The target was NADH dehydrogenase [ubiquinone] 1 alpha subcomplex assembly factor 3 from Rhodospirillales, or possibly one domain of it. The site consisted mainly of strands and adjoining loops, where hydrophobic side chains and accessible backbone groups lay among charged residues.

Target sequence: MSLDISPEIPVGRQIIQRYGECRFVISELLYKCPVVVFSNKTNIWDVTLLPNDESILGLIPIILDEGHVDLLLLGCGEVISPLTENIRSEFKKKNIIVENMDTGAACRTFNVLIAEDRRVAAALIPVN

Starting binder, a nanobody (VHH): EVQLVESGGGLVQAGGSLRLSCVASGITISNHQMAWYRQPPGNERDWVATIRKEKTYYADSVKGRFTVSRDNAKNTLYLQMNSLEPEDTATYYCWDNERRIWGQGTLVTVSS

A model of the two together, with the target as the first chain:
Amino acid sequence: MSLDISPEIPVGRQIIQRYGECRFVISELLYKCPVVVFSNKTNIWDVTLLPNDESILGLIPIILDEGHVDLLLLGCGEVISPLTENIRSEFKKKNIIVENMDTGAACRTFNVLIAEDRRVAAALIPVN
Amino acid sequence: EVQLVESGGGLVQAGGSLRLSCVASGITISNHQMAWYRQPPGNERDWVATIRKEKTYYADSVKGRFTVSRDNAKNTLYLQMNSLEPEDTATYYCWDNERRIWGQGTLVTVSS
Repeated sequence: MSLDISPEIPVGRQIIQRYGECRFVISELLYKCPVVVFSNKTNIWDVTLLPNDESILGLIPIILDEGHVDLLLLGCGEVISPLTENIRSEFKKKNIIVENMDTGAACRTFNVLIAEDRRVAAALIPVN
Repeated sequence: EVQLVESGGGLVQAGGSLRLSCVASGITISNHQMAWYRQPPGNERDWVATIRKEKTYYADSVKGRFTVSRDNAKNTLYLQMNSLEPEDTATYYCWDNERRIWGQGTLVTVSS
């Protein structure tokens, strides 16, 4: 006797399928630029490949305009960049927890959390 | 009924130009993130250009040759394609990111 206990994956959820070579494939669509991935869509993130604090704080209105999330995954490139406590505090004022990590870790973590139906967004800088 | 309808494709000689149109009906696209994708024969659908708000973004292979724009009064997205090369041969699709819908596609064939 065997049991099939495969979880049902919600229709319409964004799944990050590939990253690297300065591109993403997200739900069958190719992106060659920074992006913000929500549960139901992916938007272009208009920043350079080395975003400054102002660009990171600029994510707050983008997230609020698209709906609320509890957690923002910040995929900040090939290596982890420090995130100041001042920036974390500004997100926390809007009830958003920020976790910064390398882009690959952010992609993988996003997929796990979306499969668990968590309220998460990922802001991603492309890597090689 | 909500739909995107592409037009303007056809046969053109290398070095030529074409202007593709994508007319939206049943929705207003003025504040939407809109994109052009293309599917070469026997290949997967590849990103060409995106317009969001007032900024445009291009794949490296088309940068400097293609221009995406929209006319809000006509509810229409455009792709101006200059200096066409045989490698640009594909079916071109319009994508509305907000509604997550495709157009039917328009075929562009660039002959050498």

Residues were numbered sequentially along each chain, without an antibody numbering scheme. Initially, the binder's framework covered target L29, L30 and K32, while its CDR loops lay chiefly along target K41 to D46. Each mutation was made on the baseline, the best design up to that point. All structures and binding outcomes were computational predictions, and none was tested experimentally.

## Step 1: T50A

Binder T50, in CDR2, rested against target I44. Shortening it to alanine strengthened the modelled interaction, and T50A entered the baseline. A50 only grazed the isoleucine, so added contact did not explain the gain. Removing a branched, partly polar side chain may have eased the fit beside this hydrophobic residue.

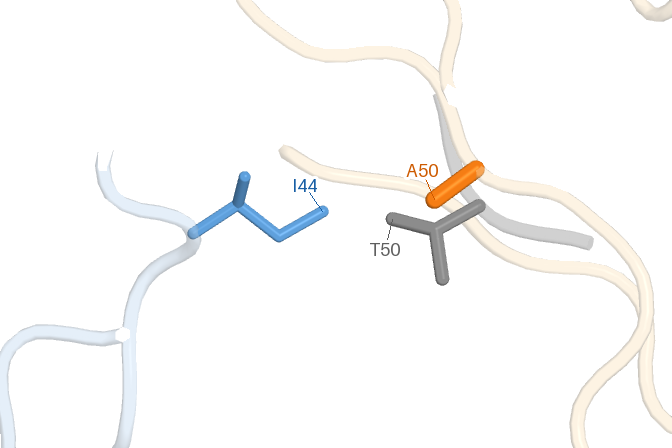
T50A beside target I44, with the old side chain in gray, the new one in orange and the target in blue. These views use one predicted model apiece and draw its polar contacts as dashes; the text follows the consensus of the predictions, so the two can differ.

## Step 2: A59Q

Glutamine replaced binder A59, a CDR2 residue in marginal contact with target K32. Predicted affinity fell, and alanine was retained. Q59 engaged the lysine no better, while binder R52 lost its packing against target N43. The longer side chain possibly disturbed CDR2 without finding a partner of its own.

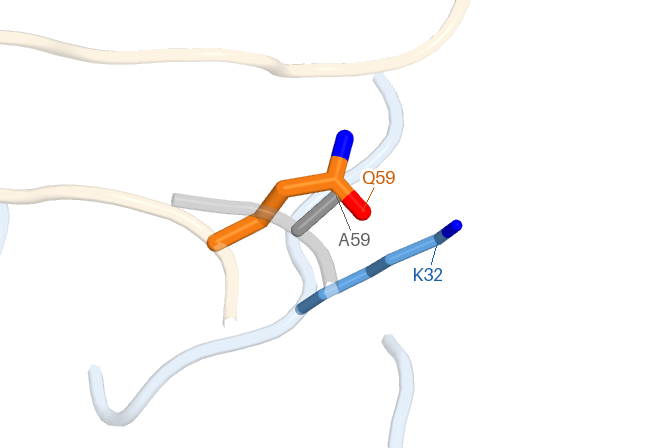
A59Q and target K32.

## Step 3: N97Y

In CDR3, binder N97 formed hydrogen bonds with target N43 and the backbone of target T42. The tyrosine variant was predicted to bind far worse and was discarded. It could not be placed reliably on the target, so its contacts were unknown, but a bulky ring probably could not reproduce the bonds of a compact amide.

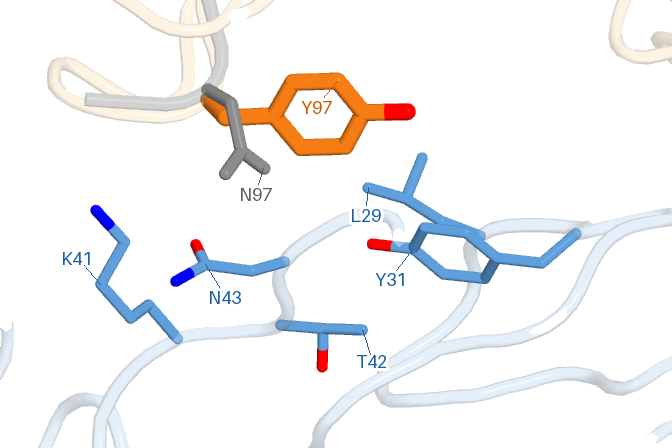
N97Y among target L29, Y31, K41, T42 and N43.

## Step 4: A50G

This mutation removed the methyl group with which binder A50 brushed target I44. The modelled interaction became much weaker, so alanine stayed. No dependable binding geometry emerged. Since alanine had outperformed threonine, the position seemed to favor a small side chain, with glycine perhaps leaving the backbone too flexible.

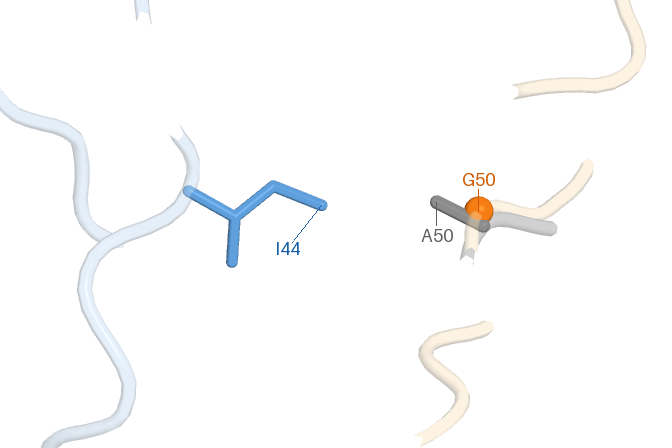
A50G next to target I44.

## Step 5: R100Q

Binder R100, in CDR3, had contacted target G12 in the starting design, but in the baseline it only skimmed target Q14, N40 and K41. With glutamine in its place, predicted affinity rose, and R100Q was carried forward. Q100 settled against target K41, plausibly because a neutral amide could approach the lysine without the repulsion felt by arginine.

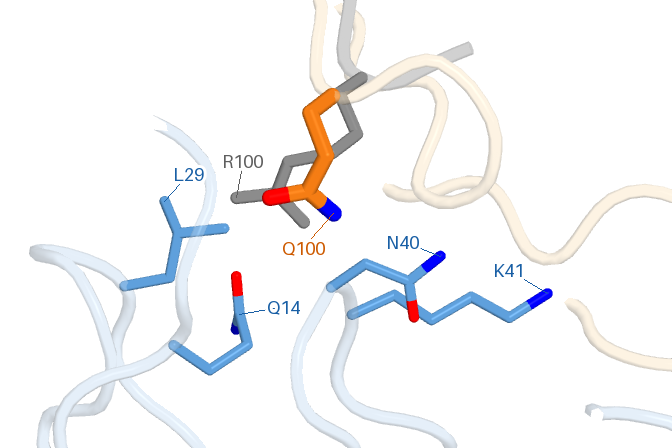
R100Q with target Q14, L29, N40 and K41.

## Step 6: N97D

Binder N97, still hydrogen-bonded to target T42 and N43, was changed to the similarly sized aspartate. The mutation was predicted to be severely damaging and was dropped. The complex was too uncertain to interpret. Aspartate lacks asparagine's side-chain hydrogen-bond donor and adds a charge that is costly to bury, which suggested that matching size alone was insufficient.

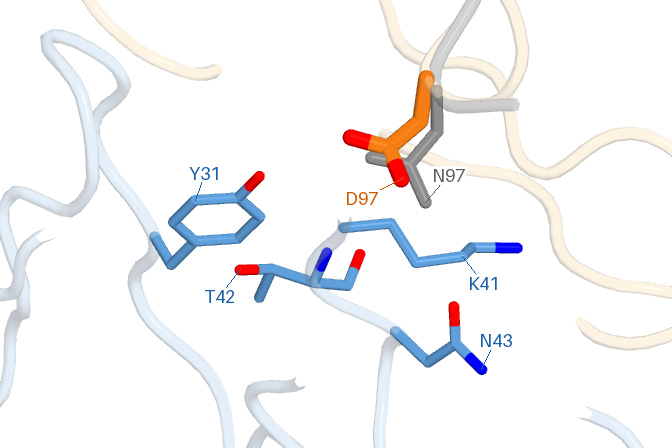
N97D near target Y31, K41, T42 and N43.

## Step 7: K55L

In CDR2, binder K55 lay against target D46 and formed a salt bridge with it. A leucine variant was predicted to bind more weakly, leaving the baseline unchanged. L55 scarcely reached the aspartate, and binder R52 no longer packed against target N43. The likely cost was replacing a complementary charge with a hydrocarbon beside an acid.

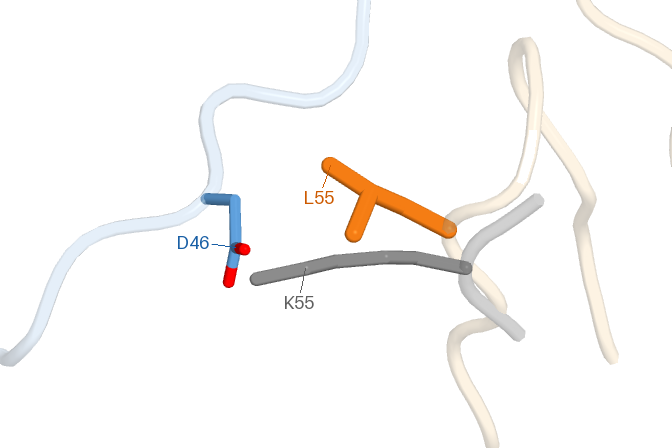
K55L opposite target D46.

## Step 8: S30L

Leucine was introduced at binder S30, a CDR1 position without persistent target contact. Predicted affinity was essentially unchanged, and serine was kept. L30 also found no lasting partner, suggesting that the position lay outside the interface.

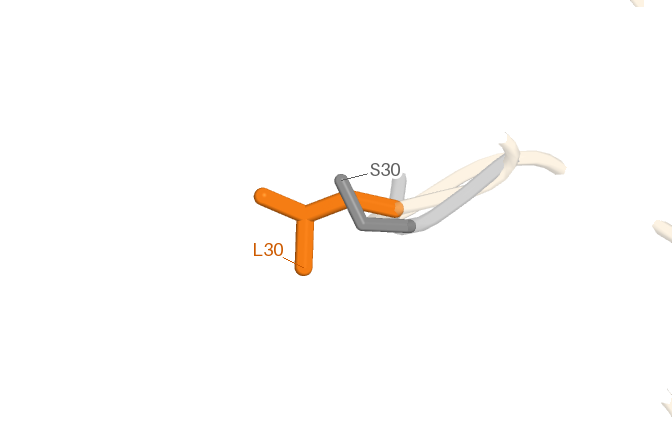
S30L, with no target residue close enough to be drawn.

## Step 9: Q100T

Binder Q100, which leaned on target K41, was mutated to threonine. The modelled interaction weakened, and glutamine remained. T100 made no consistent contact, and binder E98 lost its packing against target K41, although binder Y37 gained contact with target L30. Threonine was neutral but probably too short to hold this part of CDR3 against the lysine.

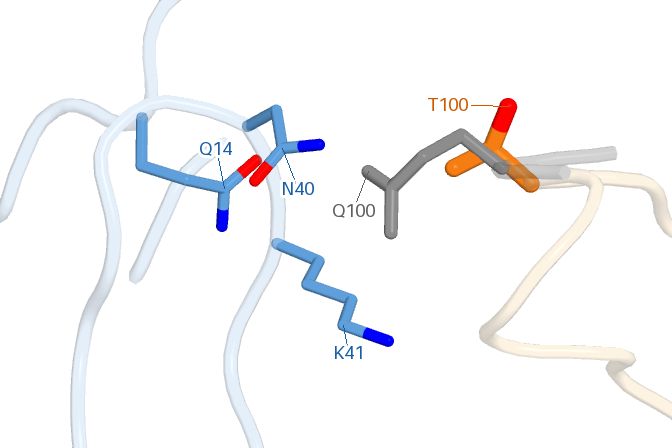
Q100T alongside target Q14, N40 and K41.

## Step 10: W95M

At the base of CDR3, binder W95 packed against target L29. The methionine variant was predicted to bind far more tightly and became the baseline.

M95 itself had no stable contact with the target, but the interface rearranged. Binder Y37 gained packing and a hydrogen bond with target Y31, and binder E44 formed a salt bridge with target R18. Meanwhile, binder Q33 lost its contact with target N43 and its hydrogen bonds to the backbone of target T42 and I44. Exchanging the rigid indole for a slimmer, flexible chain may have let the framework seat more favorably.

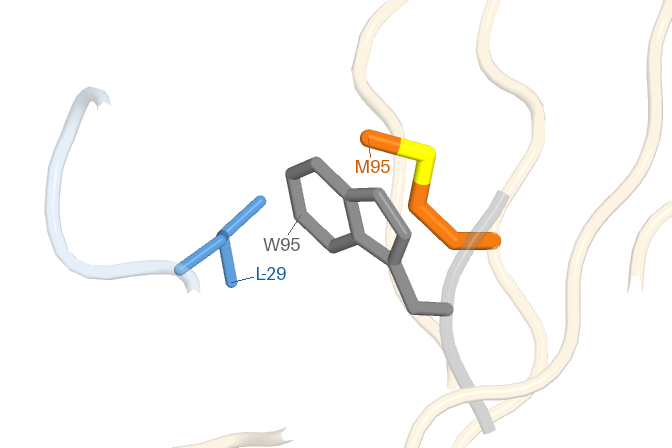
W95M and target L29.

## Step 11: N97H

Histidine replaced binder N97, which now rested on target K41 as well as bonding to target T42 and N43. Predicted affinity fell sharply, and the mutation was rejected. No trustworthy bound arrangement was obtained. Although histidine can donate and accept hydrogen bonds, its ring presumably presented those groups in an unsuitable geometry.

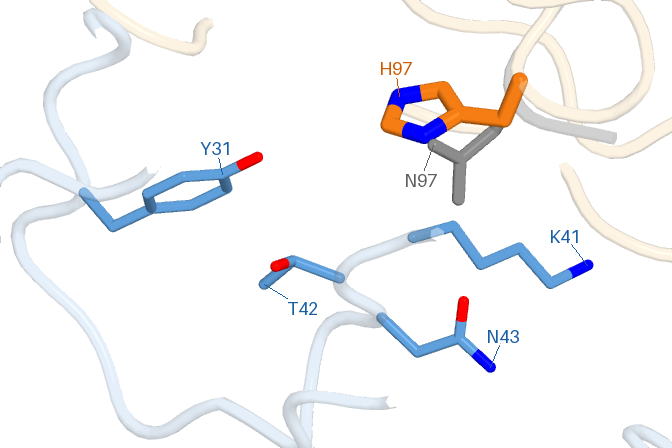
N97H with target Y31, K41, T42 and N43.

## Step 12: K53Y

In the baseline, binder K53 of CDR2 formed a salt bridge with D65 on a target helix. Tyrosine here was predicted to be highly damaging, so lysine stayed. Y53 had no lasting target contact, and binder N97 lost its packing against target K41. The penalty may have combined the loss of positive charge near an acidic patch with a shift in binding caused by the ring.

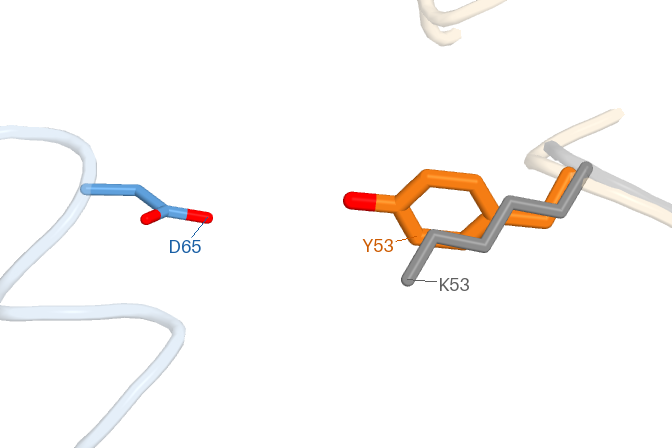
K53Y and target D65, with the old binder superimposed on the new pose.

## Step 13: Y57L

Binder Y57, in CDR2, lay across target I44 and D46. Leucine was predicted to be tolerated but offered no advantage and was not adopted. L57 preserved both contacts, suggesting that an aromatic ring was unnecessary. The salt bridge from binder K53 to target D65 disappeared, so losing that bridge alone probably did not explain the K53Y result.

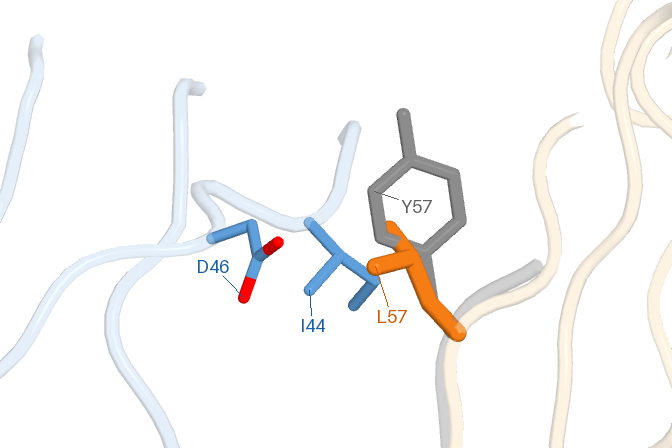
Y57L beside target I44 and D46.

## Step 14: Y57M

The same binder tyrosine, contacting target I44 and D46, was next changed to methionine. The modelled interaction was about as strong as before, and the baseline stood. M57 kept only the isoleucine contact, and binder K53 again lost its bridge to target D65. New packing of binder K55 against target D46, and of binder Q100 against target K41, may have compensated.

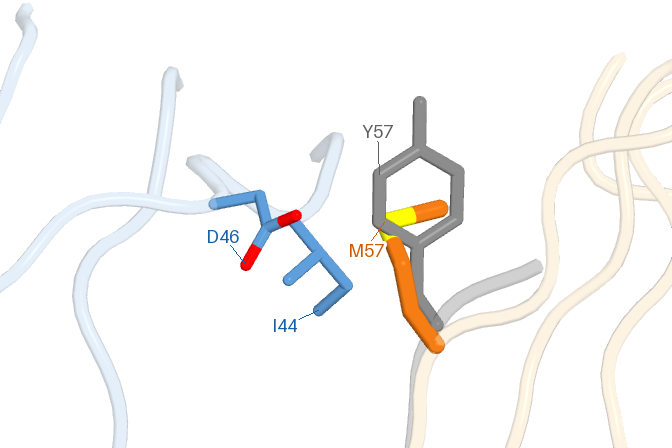
Y57M with target I44 and D46.

## Step 15: Q100R

Binder Q100, by now only lightly touching target Q14, N40 and K41, was returned to arginine. The revertant was predicted to bind much more weakly and was set aside. R100 formed a hydrogen bond with target Q14, but packing was lost between binder Y37 and target Y31, and between binder N97 and target K41. Consistent with step 5, a long cationic side chain near that lysine appeared to cost more than a new hydrogen bond could repay.

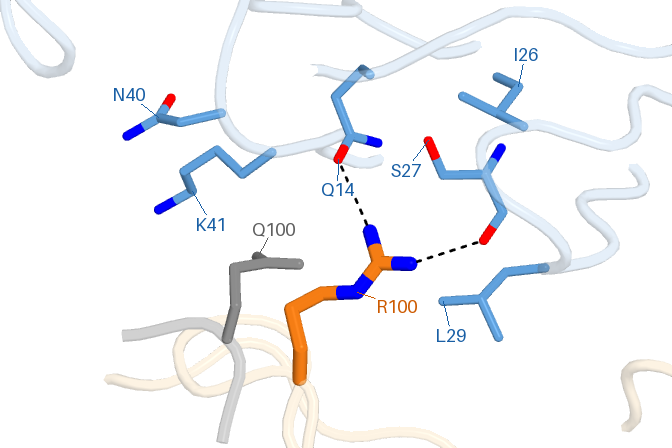
Q100R among target Q14, I26, S27, L29, N40 and K41.

## Step 16: R52K

Lysine replaced binder R52, a CDR2 residue that formed a salt bridge with target D65. Predicted affinity held roughly level, and arginine was retained. K52 paired with both target D65 and E66. The extra bridge brought no evident benefit, suggesting that positive charge mattered more here than the exact pairing.

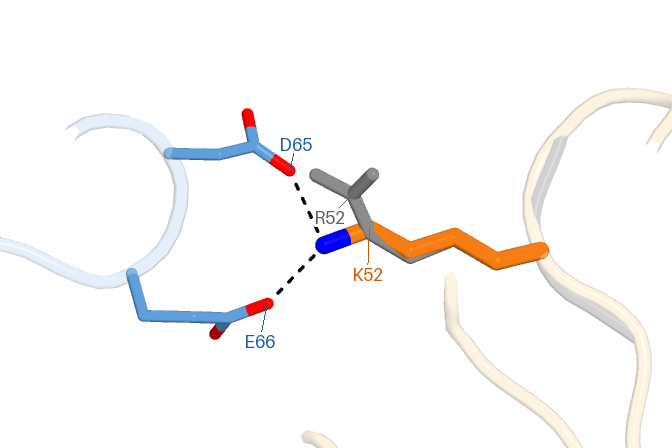
R52K facing target D65 and E66.

## Step 17: Y57H

Histidine was placed at binder position 57, where tyrosine packed against target I44 and D46. The variant was predicted to bind about equally well and was not taken forward. H57 contacted only the aspartate. Its smaller, polar ring may have suited that acidic neighbor well enough to offset the lost hydrophobic contact.

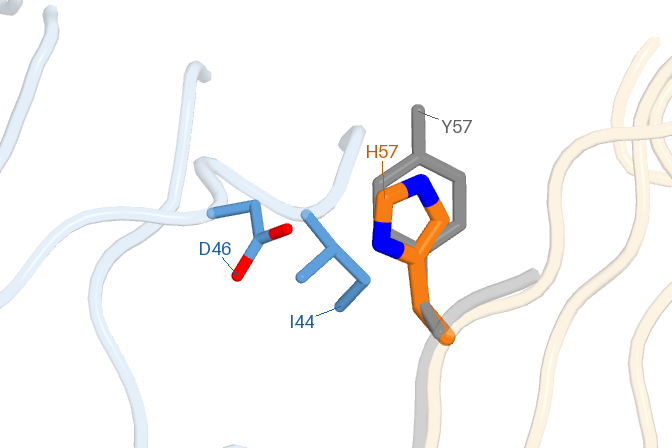
Y57H near target I44 and D46.

## Step 18: N97W

Binder N97, with its packing against target K41 and hydrogen bonds to target T42 and N43, was mutated to tryptophan. The modelled interaction became far weaker, and asparagine was kept. As with every other replacement here, the binder's placement was unreliable. The large indole probably crowded a site suited to a small amide.

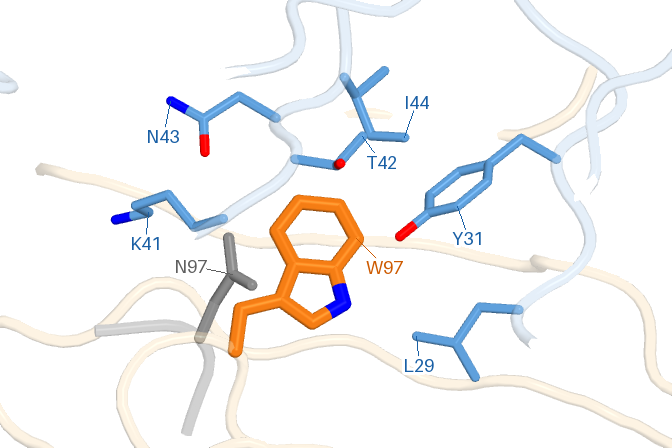
N97W amid target L29, Y31 and K41 to I44.

## Step 19: Y57F

This mutation removed the hydroxyl from binder Y57, whose side chain rested on target I44 and D46. It was predicted to be tolerated, with no appreciable gain, and tyrosine remained. F57 maintained both contacts, implying that the hydroxyl contributed little in this baseline.

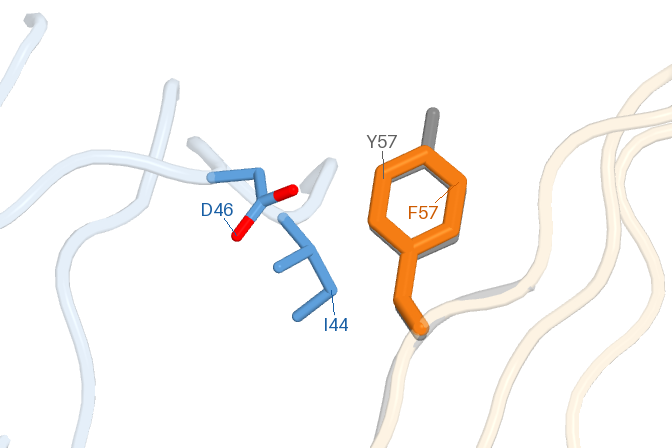
Y57F alongside target I44 and D46.

## The final design and the target's preferences

The best design overall was T50A/W95M/R100Q. It was predicted to bind far better than the starting nanobody, and its interface was modelled with confidence.

Final sequence: EVQLVESGGGLVQAGGSLRLSCVASGITISNHQMAWYRQPPGNERDWVAAIRKEKTYYADSVKGRFTVSRDNAKNTLYLQMNSLEPEDTATYYCMDNERQIWGQGTLVTVSS

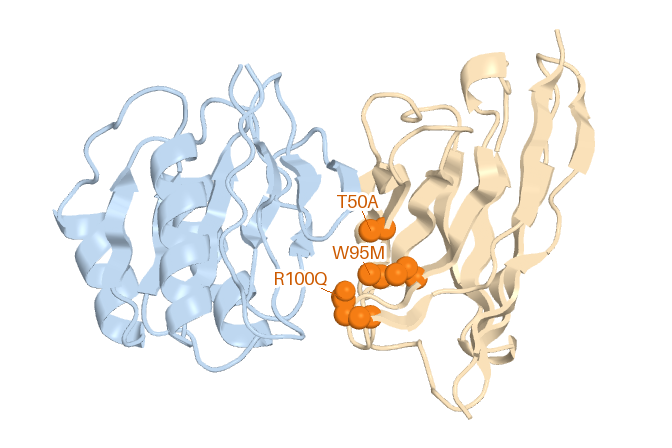
The whole final complex, with the target in pale blue, the binder in pale orange and the side chains changed by T50A/W95M/R100Q as orange spheres.

The binder's framework carried much of the final interface. Its Y37, R45 and W102 packed around target L29, with Y37 also hydrogen-bonding to target Y31, and its W47 covered target Y31, C33 and I44. The backbones of binder R45 and W47 bonded to that of target L30, while binder E44 and D46 formed salt bridges with target R18 and K32, respectively. These framework positions were never mutated, so the value of their aromatic and acidic side chains was inferred from contacts alone.

In the binder's CDR3, the predictions favored asparagine at 97 to bond with target T42 and N43, methionine over tryptophan at 95, and a neutral glutamine at 100 near target K41. In CDR2, they favored alanine at 50 and lysine at 53, and accepted either arginine or lysine at 52, opposite target D65. Lysine at 55 and alanine at 59 were also preferred, although both were tested only before the interface rearranged. Binder position 57 accepted varied aromatic and aliphatic side chains, and leucine at 30 made no evident difference.

The predictions argued against replacing binder N97, even with a residue of similar size, and against glycine at 50, arginine or threonine at 100, and hydrophobic substitutes for the CDR2 lysines. Overall, they favored preserving the hydrogen bonds of binder N97 and complementary charges while trimming bulk that appeared to hinder a close fit.